Fitting a nanobody to Enhancer of rudimentary homolog

How does a binder grip a surface that is charged and greasy at once? This site on Enhancer of rudimentary homolog, from Spirotrichea, mixes acidic helix residues, lysines, hydrophobic side chains and an exposed strand edge. Covering the greasy parts can also cut their polar neighbours off from water. Every structure and outcome here is a computer prediction, not a measurement.

The target: MSATASTHTVVLLQFTEDENSRTYLDFDSINDALDGICQIYEQKLKVVNQDAQAITYDLCDLINYLDSIRDLSCLTYNDIQKTYIPHGRDWVKSKIYMSLKKQAK

The starting nanobody: QVQLVESGGGLAKPGGSLRLSCVATGTGGTIRGMGWYRQAPGKDRELVAEIGKYGRKNYADSVKGRFTISRDDAKNAVYLQMSDLKSEDTAVYYCNIKLLSVENPSFKFTFYWGQGTRVTVSS

Computed backbone of the complex, before any changes:
Amino acid sequence: MSATASTHTVVLLQFTEDENSRTYLDFDSINDALDGICQIYEQKLKVVNQDAQAITYDLCDLINYLDSIRDLSCLTYNDIQKTYIPHGRDWVKSKIYMSLKKQAK
Amino acid sequence: QVQLVESGGGLAKPGGSLRLSCVATGTGGTIRGMGWYRQAPGKDRELVAEIGKYGRKNYADSVKGRFTISRDDAKNAVYLQMSDLKSEDTAVYYCNIKLLSVENPSFKFTFYWGQGTRVTVSS
């Protein structure tokens, strides 16, 4: 995955069926947004496992967590069209995988 | 093995400054993220600041504008510059890192905690 240095990216979330669980996050780039999405899961793990000296999870664990979220979507700004392009949860999963694959080469 | 060596804690007066340092050794993999957490007596450990691989910084609301996180990838180090210290900042500060490792066809993430460095802010 190639990082575009200033692709403004908005992550829209609803964690449960309760509409009060809706929130959004915005990021200066797609890569930052992907890291931010992973950090949501990671913060949950750190809170639940405060006494553990080390906490391990794999990509499957992350994917399962993302599938448990009621709504997850991203809006990426397109400079050519001057508009935000929506992406669903499968796009997020694919981008996370591609980012990790590039780093592991 | 992974070891985190924290330093820079100590006693400060309100309005003062401290700089925390944490150096990671034995990592063997890519450090995706680094950060600082703190735990005051009788409270849960809470995020203070974190910095991602691409340099994105995230701060707790209570420290925004007063604390600055930075990292030095050449040294595998993360720093927390604390300014305008308040009594509420008194806590044990823990370094945290996120490692990515590739095992078989899988990607694994492991978080490690340091042993902590005490910061005391008192008049």

Numbering runs sequentially along each chain, without an antibody scheme. Changes are always to the binder, and each round is compared with the incumbent, the best design so far.

The first round tries F107R, and engagement with the target likely fades. The binder's F107, in CDR3, pairs backbones with target L59 and rests against L59, Y97, L100, K101 and A104. Arginine may be unwelcome beside that lysine, but the variant has no reliable pose to inspect.

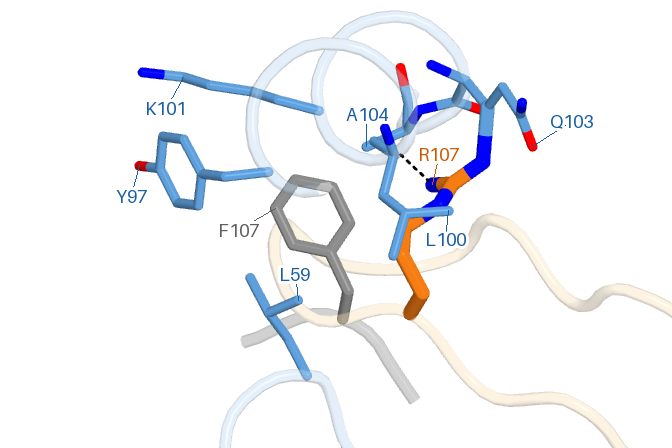
F107R near target L59, Y97 and K101, with the old side chain gray, the new one orange and target residues blue. Here and below, any dashes link polar atoms that lie close in one sampled model; the text goes by what most predictions agree on, which may be fewer bonds.

With Y54V, in CDR2, predicted engagement persists essentially unchanged. The tyrosine touches target N31 and D35 and hydrogen-bonds to Q103, while valine makes no lasting contact. Those interactions appear dispensable, and the starting design stays.

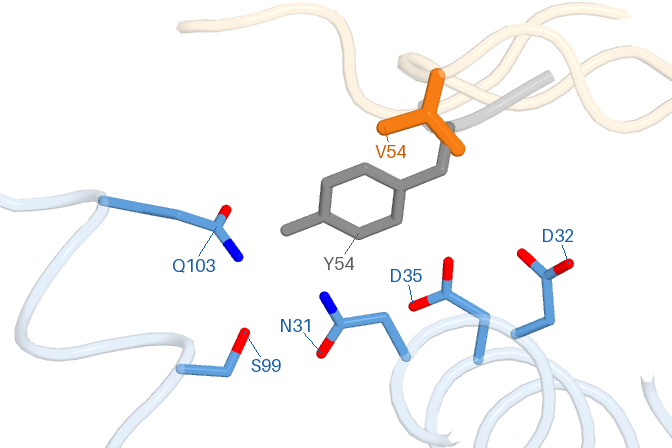
Y54V near target N31, D35 and Q103.

Under Y54M, L100S and F111S together, interaction is expected to be strongly disfavoured, and no dependable pose emerges. In the incumbent, binder L100 meets the target's own L100, and F111 lies against target E42, K46, I55 and Y57. Serines probably leave these surfaces uncovered, though the blame cannot be divided.

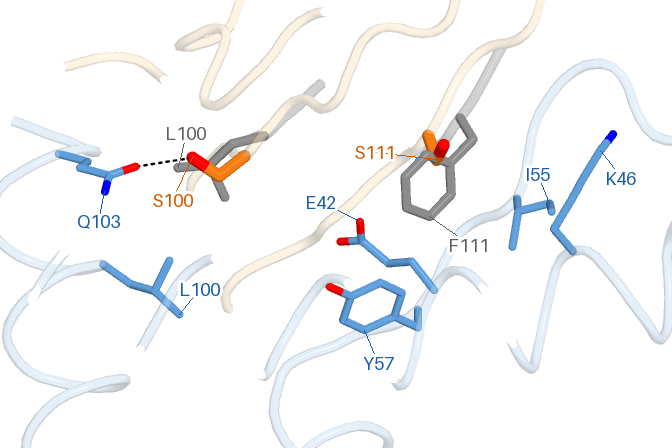
F111S and L100S with target E42, K46, I55, Y57 and L100.

The Y54W and R56H variant parallels the incumbent in predicted binding and is not kept. Tryptophan still touches target N31, D35 and Q103, without the hydrogen bond. Histidine keeps the arginine's contact with target D32 but loses F27. This edge of CDR2 seems fairly tolerant.

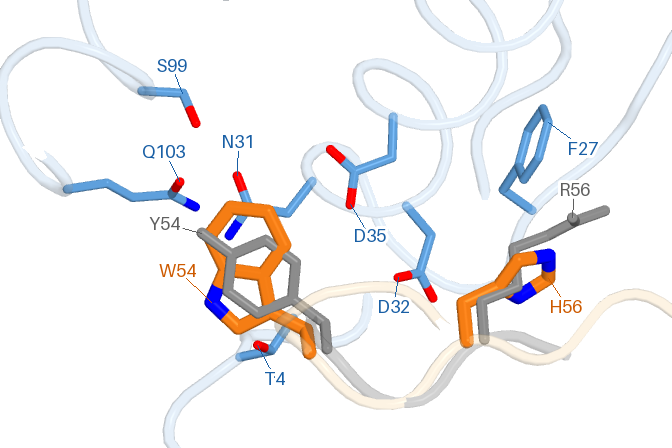
Y54W and R56H near target F27, N31, D32, D35 and Q103.

For predicted binding, F107N is harmful, and the pose is again uncertain. A small neutral amide plausibly replaces little of the ring's packing around target L59 and L100, and brings no charge to pair with K101.

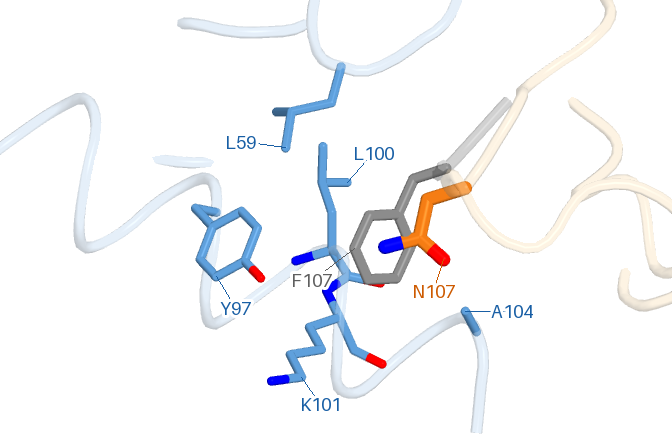
F107N among target L59, Y97, L100, K101 and A104.

With F111W, engagement likely weakens. Tryptophan keeps phenylalanine's contacts, including the backbone bond to target I55, and also reaches L45. Elsewhere, the hydrogen bonds from binder Y37 to target Q43 and binder Y54 to target Q103 disappear, and binder K98 nears the like-charged target K46. The larger ring may be nudging the interface out of place.

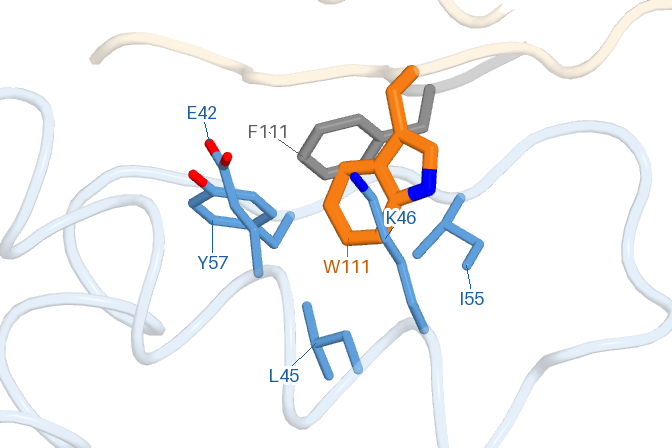
F111W against target E42, L45, K46, I55 and Y57.

With K53R, Y54R and F111R, predicted engagement wanes. R54 gains a salt bridge to target D32, but R53 only grazes Q103, which the lysine rested on. R111 retains the backbone bond to target I55 without any of the ring's packing, and target K46 loses its hydrogen bonds to binder Y37 and N96. The new ion pair apparently cannot cover these losses.

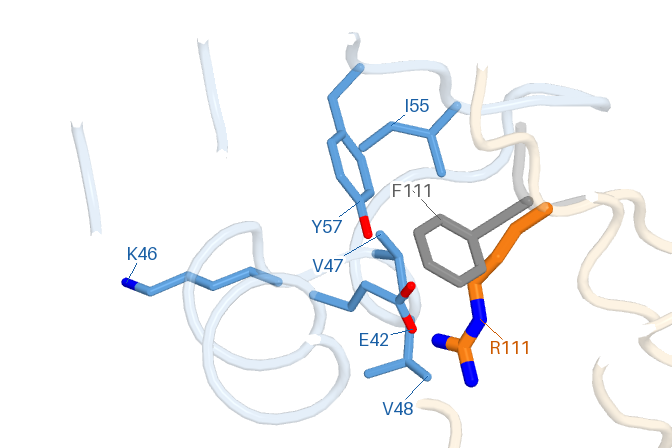
F111R near target E42, K46, I55 and Y57.

Under E50D, F109T and F111K, interaction should be strongly disfavoured, with no trustworthy pose. Binder E50 only skims target Q39 and Q43, whereas both phenylalanines lie on target Y57. Swapping both rings for polar side chains is the likelier culprit.

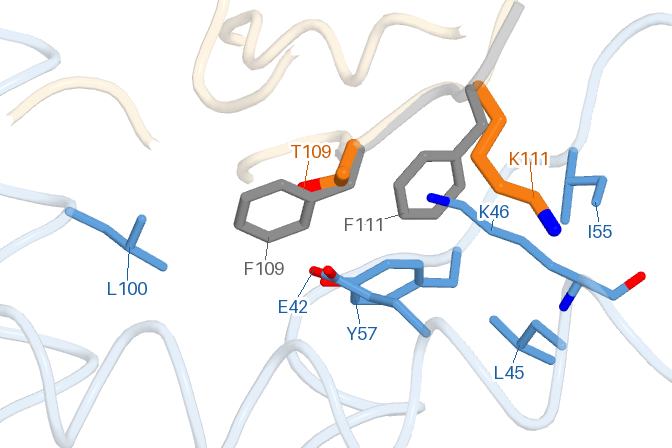
F111K and F109T near target K46, I55, Y57 and L100, with the variant laid onto the earlier design's pose.

The F109L variant far outperforms the incumbent in predicted binding and takes its place. Leucine keeps the backbone bond and packing with target Y57 but no longer reaches target L100. In the framework, binder R45 gains hydrogen bonds to the target backbone at Q50 and A52, and W113 settles against target I55, while Y37 and N96 each give up a hydrogen bond. Perhaps the smaller side chain lets the nanobody seat better along the strand.

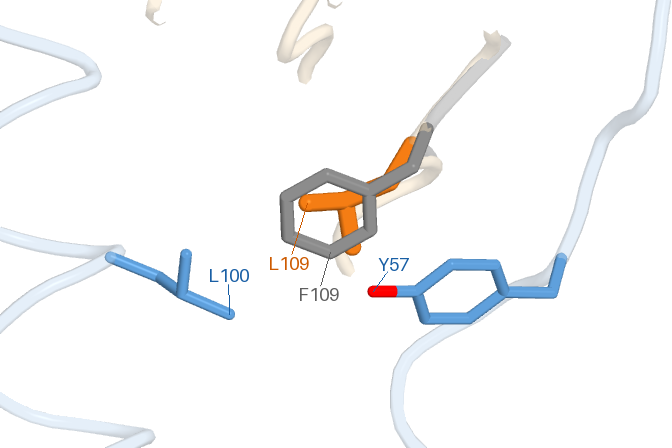
F109L beside target Y57 and L100.

For predicted binding, F111I with Y112Q is beneficial, and both are carried forward. Isoleucine preserves the packing on target E42 and K46 and the backbone bond to I55, while glutamine touches target A54 as tyrosine did. Binder R32 trades its hydrogen bond to target Q103 for a salt bridge with E42. The nearly unchanged local contacts do not explain the gain.

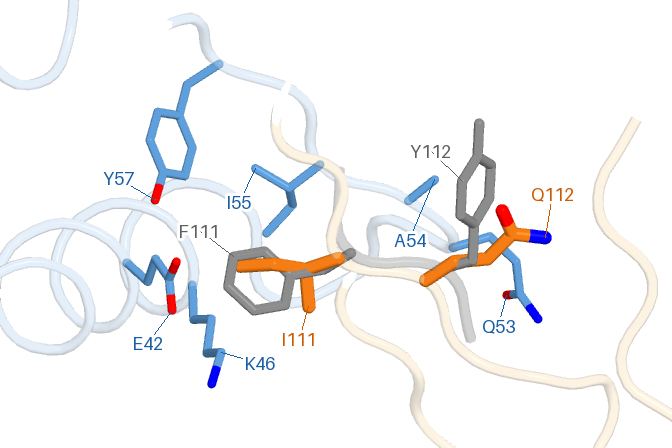
F111I and Y112Q with target E42, K46, A54 and I55.

With G52R, K108R and Q112Y, engagement likely fades. R52 forms salt bridges to target D32 and D35 where glycine had no stable contact, and positions 108 and 112 keep touching target T56 and A54. However, binder Y37 loses its bond to target K46, and binder R45 loses its bond to Q50 and sits near K46's like charge. These framework shifts may outweigh the new bridges.

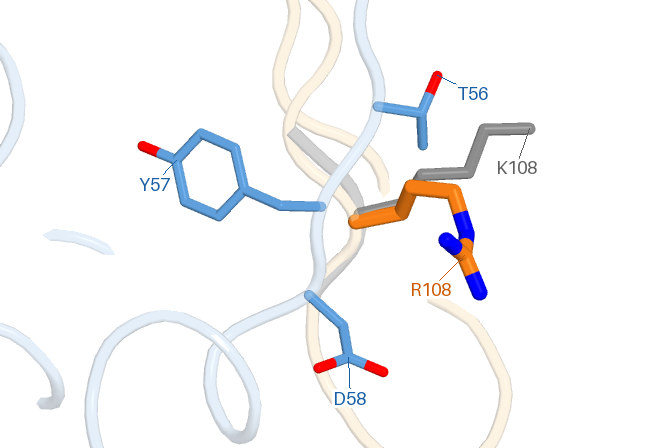
K108R beside target T56, Y57 and D58.

With R32G, Y54T and V102W, predicted engagement drops sharply. Glycine erases CDR1's salt bridges to target D35 and E42. Threonine exchanges contact with target N31 for a hydrogen bond to D32, and tryptophan, like valine, only brushes target A104. Since position 54 has tolerated other changes, the missing arginine is the leading suspect, though it is not tested alone.

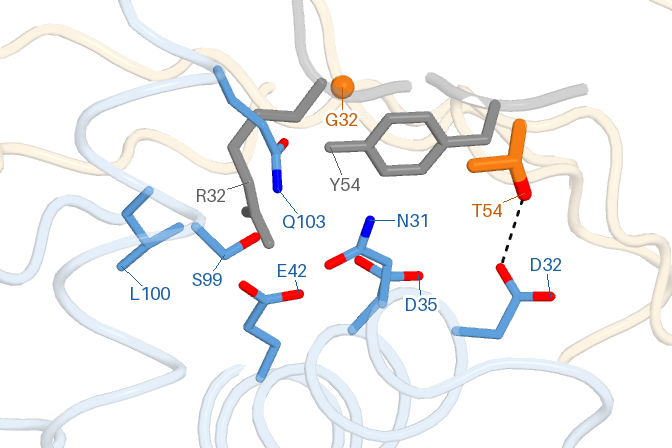
R32G and Y54T near target N31, D32, D35 and E42.

Under Y54S, K98L and Q112Y, interaction is expected to be disfavoured. Serine leaves target N31 to hydrogen-bond with D32, and tyrosine still touches target A54. Leucine packs against target E42 where lysine formed a salt bridge, and binder R32 lets go of E42 too. Leaving that acid without either partner may be the cost.

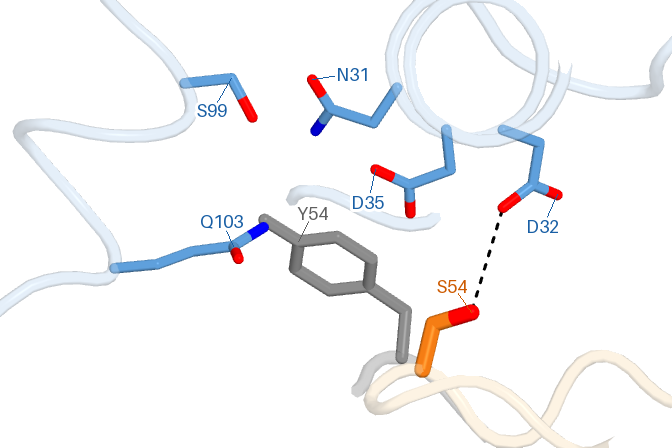
Y54S near target N31, D32 and D35.

The F107L variant roughly matches the incumbent in predicted binding and is set aside. Leucine keeps the backbone bond to target L59 and the packing on L59 and L100, while dropping Y97, K101 and A104. An aromatic ring seems unnecessary here.

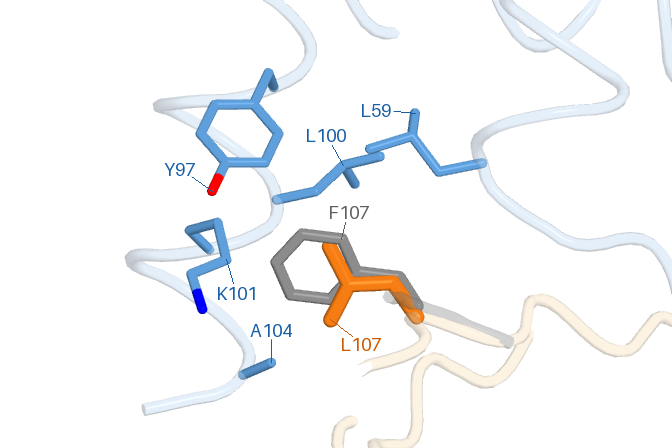
F107L among target L59, Y97, L100, K101 and A104.

For predicted binding, G52R, K98L and F107D together are beneficial, making a new incumbent. R52 now bridges target D35 and E42, while L98 gives up lysine's bridge to E42 and packs on E42 and Y57. D107 abandons target L59 but stays against A104 and forms a salt bridge with K101, which neither arginine nor asparagine could offer. G52R and K98L have each appeared in a losing variant, so they may work as a pair, with arginine taking over the acid that leucine cannot neutralise. No variant isolates the credit.

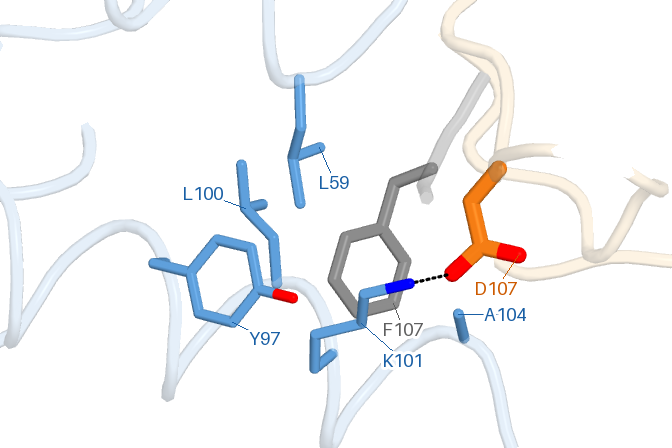
F107D among target L59, L100, K101 and A104.

With L109F and I111F, engagement likely falls steeply. F109 adds contacts with target D58, L59 and L100 to those leucine makes with Y57. F111 touches the same residues as isoleucine, and binder G114 loses its backbone bond to target Q53. More contact is again no guarantee, and the restored rings may crowd the strand, as the F109L round hints.

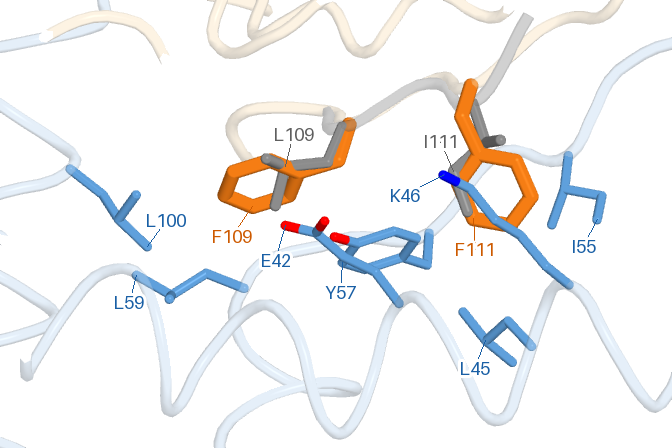
I111F and L109F with target K46, I55, Y57, L59 and L100.

With R56F and L100V, predicted engagement wanes sharply. In this incumbent, binder R56 bridges target D35, hydrogen-bonds to Q39 and touches F27 and D32, but phenylalanine keeps only D32. Valine holds target A104 while losing target L100 and Q103. The earlier histidine replaced an R56 that lacked these polar bonds, so the arginine may matter more now, although valine's shorter reach could also be responsible.

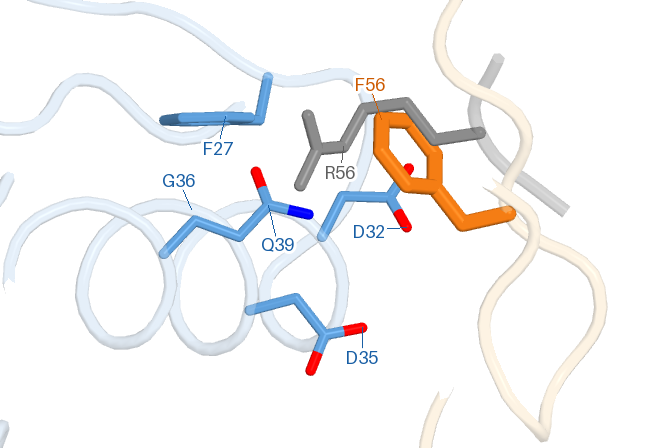
R56F near target F27, D32, D35 and Q39.

The best design overall carries G52R, K98L, F107D, F109L, F111I and Y112Q. It is predicted to bind far better than the start, with a confidently modelled interface.

Its sequence: QVQLVESGGGLAKPGGSLRLSCVATGTGGTIRGMGWYRQAPGKDRELVAEIRKYGRKNYADSVKGRFTISRDDAKNAVYLQMSDLKSEDTAVYYCNILLLSVENPSDKLTIQWGQGTRVTVSS

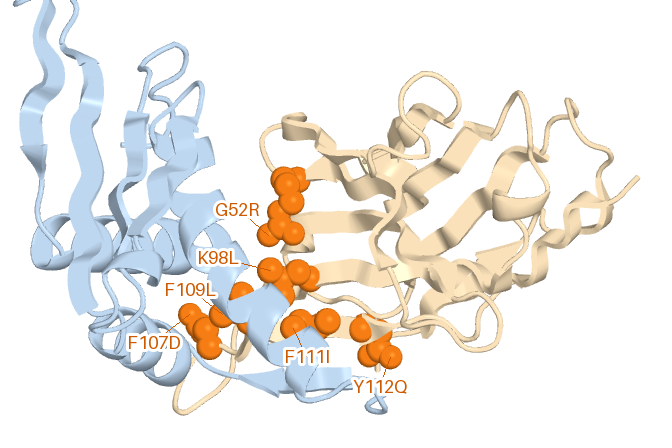
The whole final complex, with the target pale blue, the binder pale orange and side chains that differ from the start as orange spheres.

The predictions favour a binder that pairs its backbone with the target strand at Q53, I55 and Y57, through binder positions 113, 111 and 109. The side chains along that run do best as moderately sized hydrophobes, with leucine at 109 the clearest single gain and isoleucine at 111 part of another. Binder Y37 and W113 cover target K46, and leucines at 98 and 100 meet target Y57 and L100 respectively.

Around that core, the models favour matched charges: binder arginines at 32, 52 and 56 facing the acidic patch of target D35 and E42, and either a hydrophobe at 107 or, alongside R52 and L98, an aspartate that reaches target K101. Binder position 54 looks forgiving. The things to avoid are bulky rings or polar side chains at 109 and 111, arginine or asparagine at 107, and combinations that strip positive partners from the target's acids or shorten the binder's L100.